The target is a lipid/polyisoprenoid-binding YceI-like domain-containing protein from Flavobacteriaceae: MKNHFILFFVLLPTFWISAQNVTITTAKITFEFPSKNVKGTIGGFESTSKIDWENPSNSVFQGSVESATLDTNNGLRNWSLRSSRYFSTKTYPRISFTSKEVRKKGNTWVVLGDLTLKGIKKPFRIDFEQTNGKLKGRGELYSSDFNIKIKKQREDNLVLVYFELEIAK

The starting design is a 64-residue minibinder: SSGDAAADAEDEEQIRLLFQFLLNPGDPENEDDIEFIAELLKASGNPKLYKMFLRFAREARRRQ

Computed backbone of the complex, before any changes:
Amino acid sequence: MKNHFILFFVLLPTFWISAQNVTITTAKITFEFPSKNVKGTIGGFESTSKIDWENPSNSVFQGSVESATLDTNNGLRNWSLRSSRYFSTKTYPRISFTSKEVRKKGNTWVVLGDLTLKGIKKPFRIDFEQTNGKLKGRGELYSSDFNIKIKKQREDNLVLVYFELEIAK
Amino acid sequence: SSGDAAADAEDEEQIRLLFQFLLNPGDPENEDDIEFIAELLKASGNPKLYKMFLRFAREARRRQ
């Protein structure tokens, strides 16, 4: 009987329990469309991410935003962008991301996964810098790859996305 | 009322910024974007805004 307790107790210290419950509490997500010098925000953030500070490769980044909350500081432009020609926000109410691979070197994280935007799933990379329990991220996409064509040339449809994630302590 | 002139100026600025965002100088495909937004505004039931947009669209077409 005493031998079973010793064996069972020795196995417990190898569990990843303490790091698997760190979650994202809030997010600020901004974007730029450099070819037209337009900036904006998007909200309605939801996350089921589980961040492992001790073993970053075990982390899962999973979240979404509400497409209709896009705000380019122009009501008519926002209304146009929500329509079926652009973001089609009534048909596709959430823009979502799910990670597939997470790597960390120093304070830099590379998160590779899939972005679903306007019902189209594409590979998406987010590069984060970690400071004081925050992750400040940057990503790039081309809106024309998601059937959101603003400019004729693909390269002119570049969208820069910025993430400021607060993590539970 | 006294707010109508200020509201019209804001609407004109929003339309101008929308045209700057969606239209590319000299691009024949601009007509597709103009037509789409015109139909969207027509369906919205705001005839003043629709007429204002059409005025900007005519000016944009002349400059091409």

The site centres on a target helix carrying Leu76, Arg77, Trp79, Ser80 and Leu81, flanked by loop residues Asn74, Arg85 and Tyr86. Nearby, the target presents hydrophobic Phe33, Val38 and Ile150 and charged Lys36, Lys149 and Lys151. The binder meets this surface with its first two helices and the loop between them. All structures and changes in binding described here come from computation, not measurement.

## Variant 1

L18H and Q20W, both in helix 1, are predicted to diminish binding sharply. In the starting design, binder Leu18 rests against target Leu76 and Arg77, while Gln20 hydrogen-bonds through its backbone to target Lys36. The variant cannot be placed reliably, but polar histidine may be a poor substitute for leucine's hydrophobic packing.

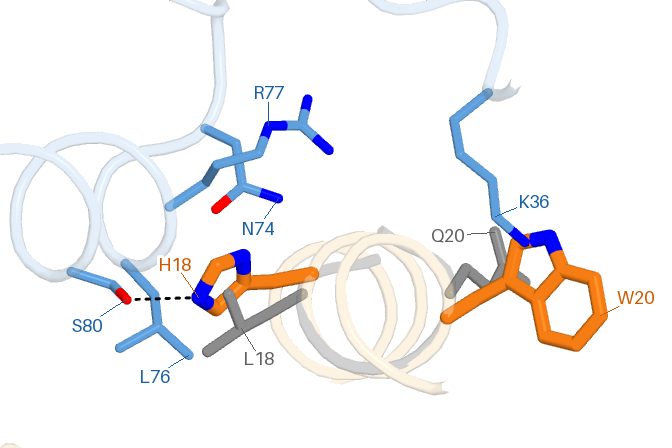
L18H and Q20W near target Lys36, Leu76 and Arg77, with old side chains gray, new ones orange and target residues blue. Each close-up shows one of several predicted models, with close polar atoms joined by dashes; a bond that most other predictions lack is treated as absent in the text.

## Variant 2

The predicted effect of L17E, N24P, D33R and L40M is strongly negative, and no dependable complex emerges. Proline removes the loop side chain that hydrogen-bonds to target Lys151 and restricts the backbone. That could matter, though its effect cannot be separated from the other mutations.

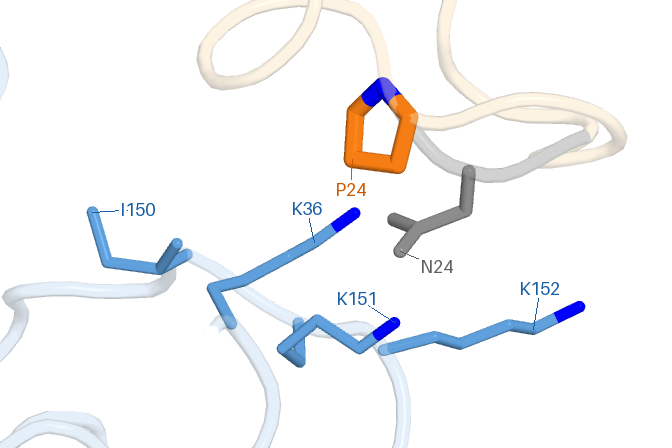
N24P, overlaid on the earlier pose, beside target Lys36 and Lys151.

## Variant 3

L17E with L41I is expected to enhance affinity greatly. Binder Leu17 only grazes target Asn74 and Arg77, whereas glutamate hydrogen-bonds to Asn74, plausibly a better match for this polar edge. In helix 2, Ile41 gives up leucine's contact with target Trp79. Binder Phe21 and Asn24 also gain hydrogen bonds to target Lys36. Either mutation could be responsible, and both enter the running best.

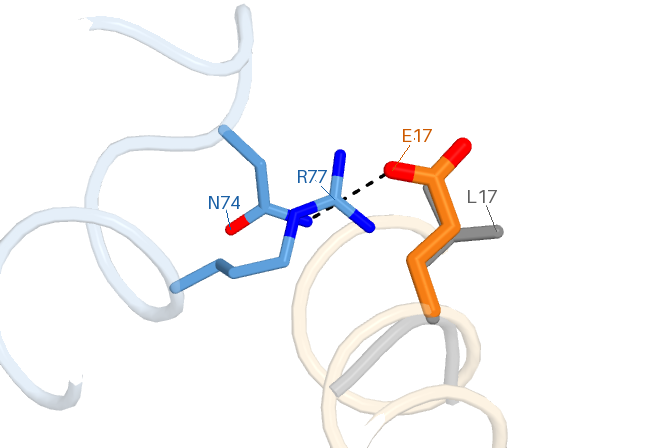
L17E beside target Asn74 and Arg77.

## Variant 4

Combining L22Y and E29R is predicted to diminish binding severely. In the running best, Leu22 contacts target Tyr86 and Glu29 forms a salt bridge with target Lys149. Reversing that charge may cause repulsion, and tyrosine adds polar bulk, but the variant's placement is too uncertain to confirm either cause.

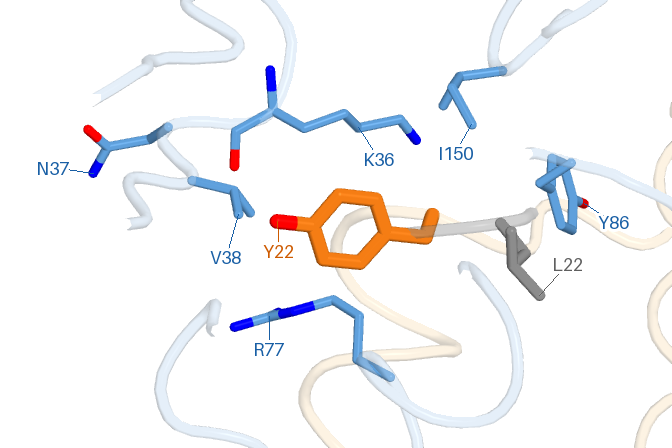
L22Y, overlaid on the earlier pose, near target Tyr86 and Ile150.

## Variant 5

F21Q and L22M are expected to reduce affinity greatly, leaving no credible pose. Binder Phe21 normally nestles among target Phe33, Val38, Leu81 and Ile150, bordered by Lys36 and Arg77. Glutamine probably suits this largely hydrophobic pocket poorly, although the neighbouring methionine may contribute.

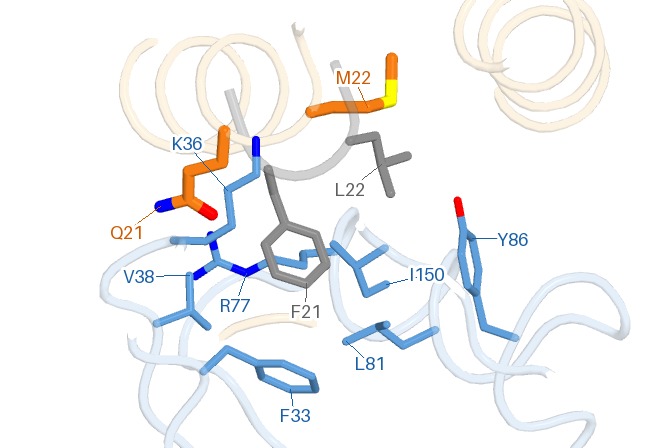
F21Q and L22M, overlaid on the earlier pose, among target Phe33, Val38, Leu81, Tyr86 and Ile150.

## Variant 6

For L40I with L49E, the predicted effect is negative. Binder Ile40 keeps leucine's contacts with target Trp79 and Ser80, but Glu49, in helix 3, no longer covers target Leu76. Losing that hydrophobic contact is a plausible cost, as is losing the salt bridge from binder Glu29 to target Lys149.

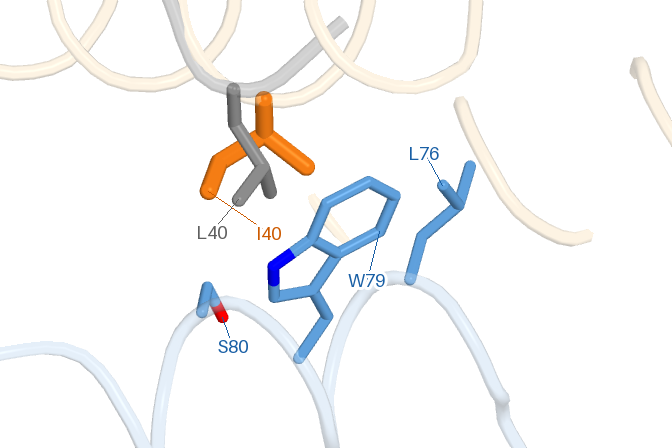
L40I beside target Leu76, Trp79 and Ser80.

## Variant 7

Q14S and S44N are predicted to diminish binding substantially. Binder Gln14 lies against target Asn74 and Leu76 and hydrogen-bonds to the Leu76 backbone. Serine retains only the bond from its own backbone to Asn74. Since binder Asn44 still meets target Trp79, the shortened reach at position 14 seems the likelier cause.

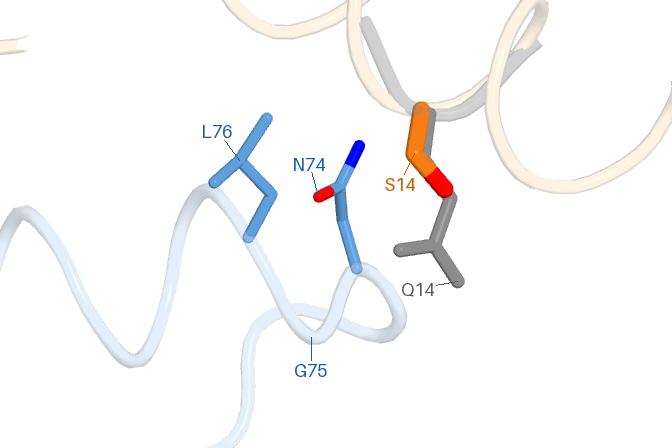
Q14S beside target Asn74, Gly75 and Leu76.

## Variant 8

Together, Q20D, L22A, P28D and D33N leave predicted binding about unchanged. Binder Asp20 keeps the backbone bond to target Lys36, while Ala22 loses contact with target Tyr86. Binder Asp28 gains a salt bridge to target Lys152, and Asn33 replaces the salt bridge to target Arg85 with a hydrogen bond. Gains and losses may cancel, and none of these mutations is kept.

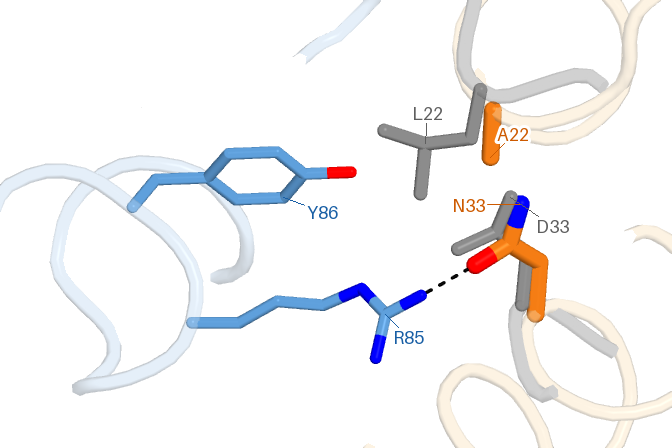
D33N and L22A beside target Arg85 and Tyr86.

## Variant 9

L18R plus N24D has a strongly negative predicted effect. No reliable structure results, but arginine would put a charge where binder Leu18 meets target Leu76 and the positive Arg77. Together with variant 1, this suggests that position 18 needs a hydrophobic residue, though neither tests it alone.

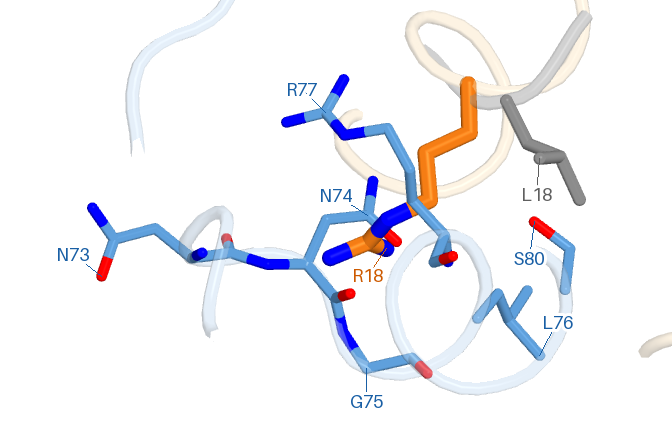
L18R, overlaid on the earlier pose, near target Leu76 and Arg77.

## Variant 10

Pairing F21M with N24D is expected to reduce affinity sharply. Binder Met21 reaches most of the pocket but loses target Leu81 and the backbone bond to target Lys36. Binder Asp24 forms salt bridges with target Lys36 and Lys151, yet these do not rescue the variant. A flexible methionine may fill the pocket less well than an aromatic ring, although Asp24 also appears in the unfavourable variant 9.

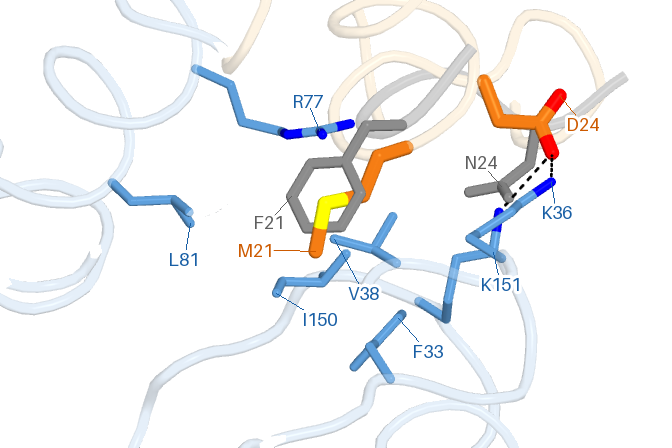
F21M and N24D among target Phe33, Lys36, Leu81, Ile150 and Lys151.

## Variant 11

D11L, E13R, I15L and D33R are predicted to boost binding, and all join the running best. In helix 1, Leu15 sits against target Leu76, which isoleucine only brushes. Binder Leu11 approaches the same residue, Arg13 skims target Asn73 and Asn74, and Gln14 gains a bond to the target Gly75 backbone. Binder Arg33 trades a salt bridge with target Arg85 for a like-charge approach, so better packing along helix 1 may outweigh an electrostatic cost.

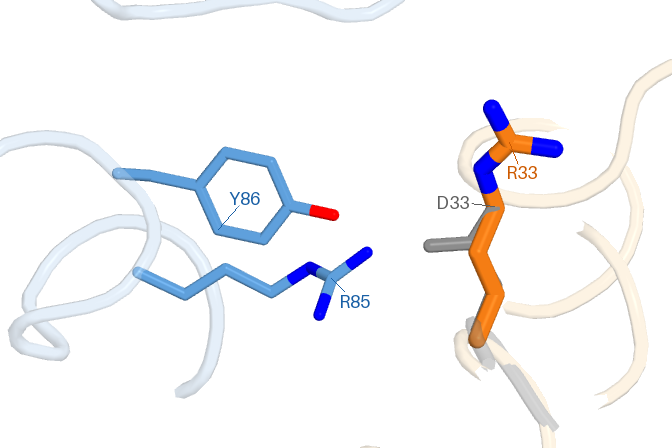
D33R beside target Arg85 and Tyr86.

## Variant 12

With Q14M and R33A, the predicted effect is strongly negative, and the binder's position becomes uncertain. Methionine cannot reproduce the side-chain hydrogen bonds from binder Gln14 to the backbone of target Gly75 and Leu76. Any repulsion relieved by removing binder Arg33 apparently fails to compensate.

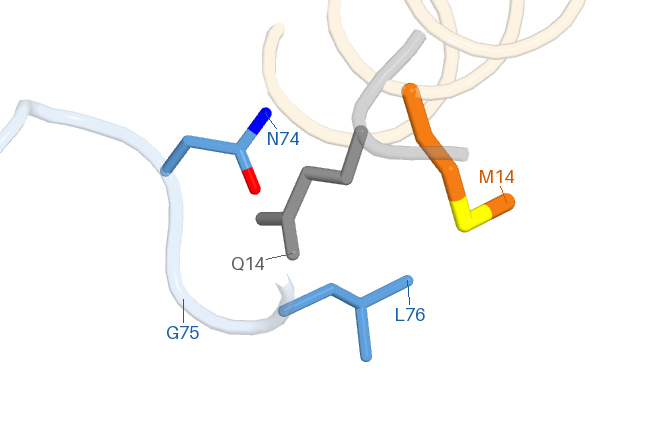
Q14M, overlaid on the earlier pose, beside target Asn74, Gly75 and Leu76.

## Variant 13

L22W and A43V are expected to leave affinity much the same. Binder Trp22 keeps the contact with target Tyr86, adds Leu81 and Ile150, and hydrogen-bonds to Ser80. Binder Val43 sits more fully against target Trp79. The added contacts do not explain the neutral result, and the running best stands.

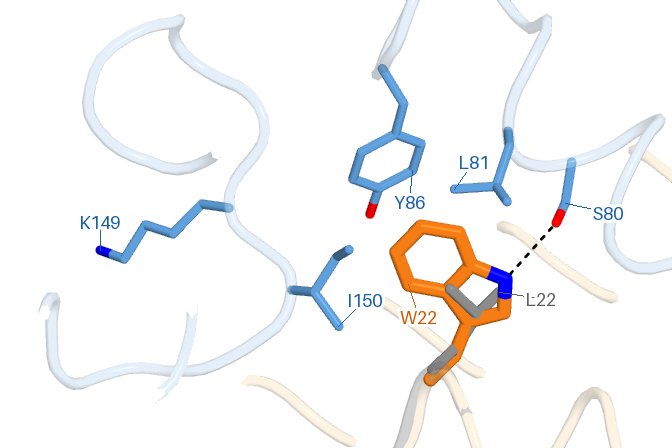
L22W among target Ser80, Leu81, Tyr86 and Ile150.

## Variant 14

Q14T, L15W, E17Q and F36Y are predicted to diminish binding greatly, with no trustworthy pose. The helix 1 mutations alter residues that grip the target from Asn74 to Leu76, while Tyr36 adds a hydroxyl to the binder ring lying against target Ser80, Ser83, Arg85 and Tyr86. Losing Gln14 is again a suspect, but blame cannot be assigned.

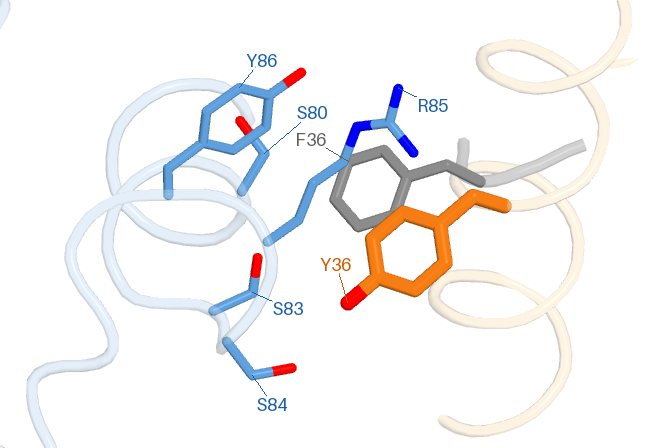
F36Y, overlaid on the earlier pose, near target Ser80, Ser83, Arg85 and Tyr86.

## Variant 15

F21R and S44Y are expected to reduce affinity severely. Arginine would bring charge into the hydrophobic pocket that holds binder Phe21, and tyrosine could crowd target Trp79 where a small serine fits. Both explanations are inferences, since the complex is not modelled reliably.

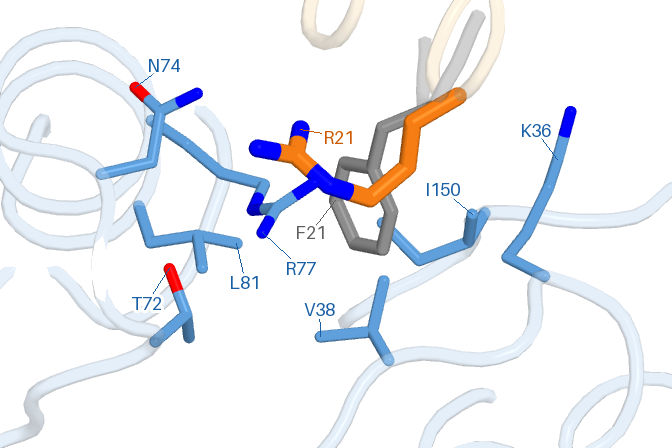
F21R, overlaid on the earlier pose, among target Val38, Arg77, Leu81 and Ile150.

## Variant 16

The predicted effect of I41M with R62A is positive, and both pass into the running best. Binder Ile41 has no persistent target contact, whereas the longer methionine just reaches target Leu76 and Trp79. Position 62, in helix 3, makes no steady contact before or after. Such light contact does not fully explain the gain, which might also reflect the binder's own fold.

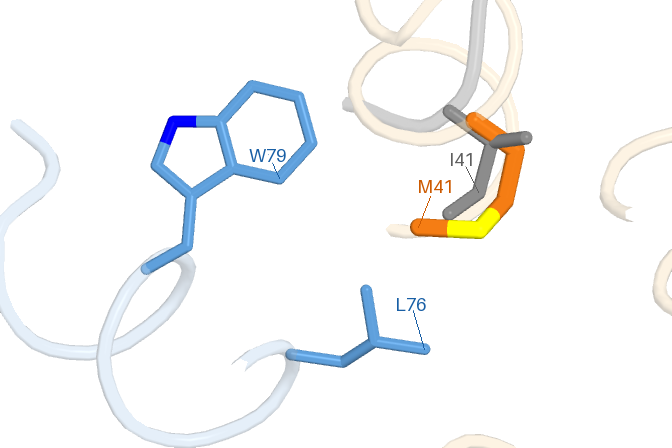
I41M beside target Leu76 and Trp79.

## Variant 17

Q14L and F21Y are predicted to diminish binding sharply, and no convincing pose remains. Leucine lacks the amide with which binder Gln14 bonds to the target backbone, while tyrosine would introduce a hydroxyl near target Val38, Leu81 and Ile150. Either could account for the loss.

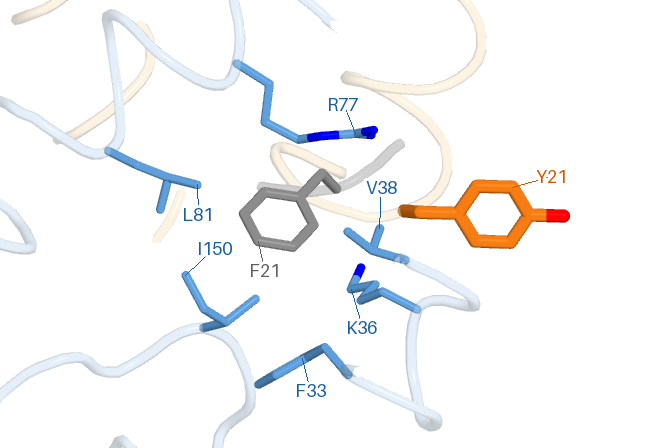
F21Y, overlaid on the earlier pose, among target Phe33, Val38, Leu81 and Ile150.

## Variant 18

E17L, Q20W, D32Q and M41Y are expected to reduce affinity greatly. The binder loses Glu17's hydrogen bond to target Asn74 and Asp32's salt bridge to target Arg85. Its Trp20 gains contact with target Lys36, and Tyr41 hydrogen-bonds to target Ser80 and the Leu76 backbone, but binder Leu18 no longer rests on Leu76. The new bulk may disturb existing packing without repaying the lost polar contacts.

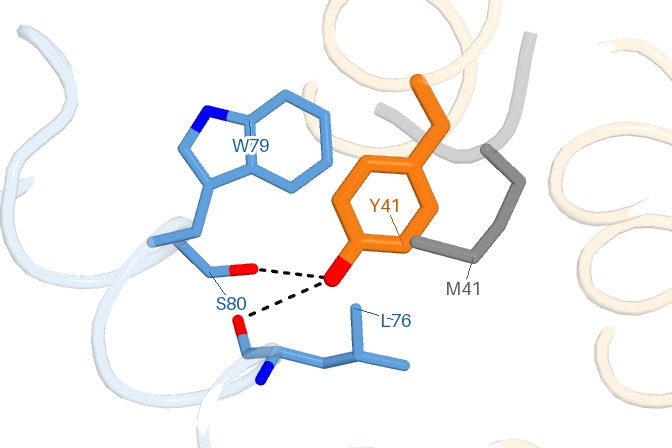
M41Y beside target Leu76, Trp79 and Ser80.

## The resulting design

Variant 16 is the best overall, carrying D11L, E13R, I15L, L17E, D33R, L41M and R62A relative to the start. Its interface is modelled with confidence, and its predicted binding is far better than the starting design's.

Its sequence is: SSGDAAADAELERQLRELFQFLLNPGDPENEDRIEFIAELMKASGNPKLYKMFLRFAREARARQ

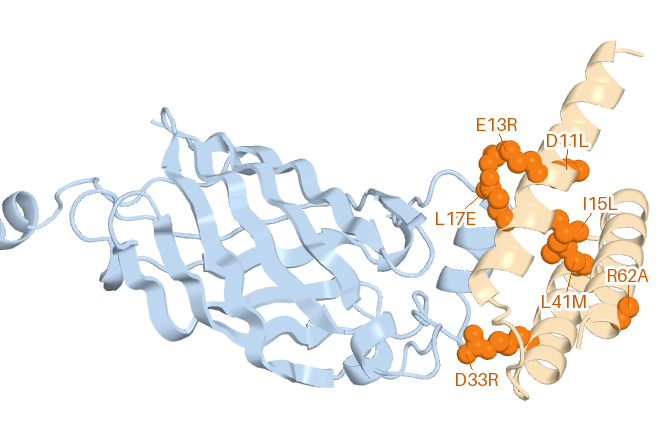
The whole final complex, with the target pale blue, the binder pale orange and side chains that differ from the start as orange spheres.

## What the target wants

The predictions favor an interface built on binder helix 1: Gln14 bonding to the backbone of target Gly75 and Leu76, Leu18 against target Leu76 and Arg77, and Phe21 in the pocket formed by target Val38, Leu81 and Ile150. Every variant that replaces one of these fares far worse, though always alongside other mutations.

Around that core, they favor a hydrogen-bond acceptor such as binder Glu17 facing target Asn74, and hydrophobic cover for target Leu76 from binder Leu15 and Leu49. In binder helix 2, the best design places Asp32 and Phe36 against target Arg85, and Leu40, Met41 and the small Ala43 and Ser44 around target Trp79. Binder positions 22 and 33 appear more tolerant.

The predictions argue against shortening Gln14 or removing its amide, putting polar or charged residues at position 18, and replacing Phe21, even with methionine or tyrosine. Extra salt bridges or aromatic contacts at the rim bring no predicted benefit in variants that also disturb this core.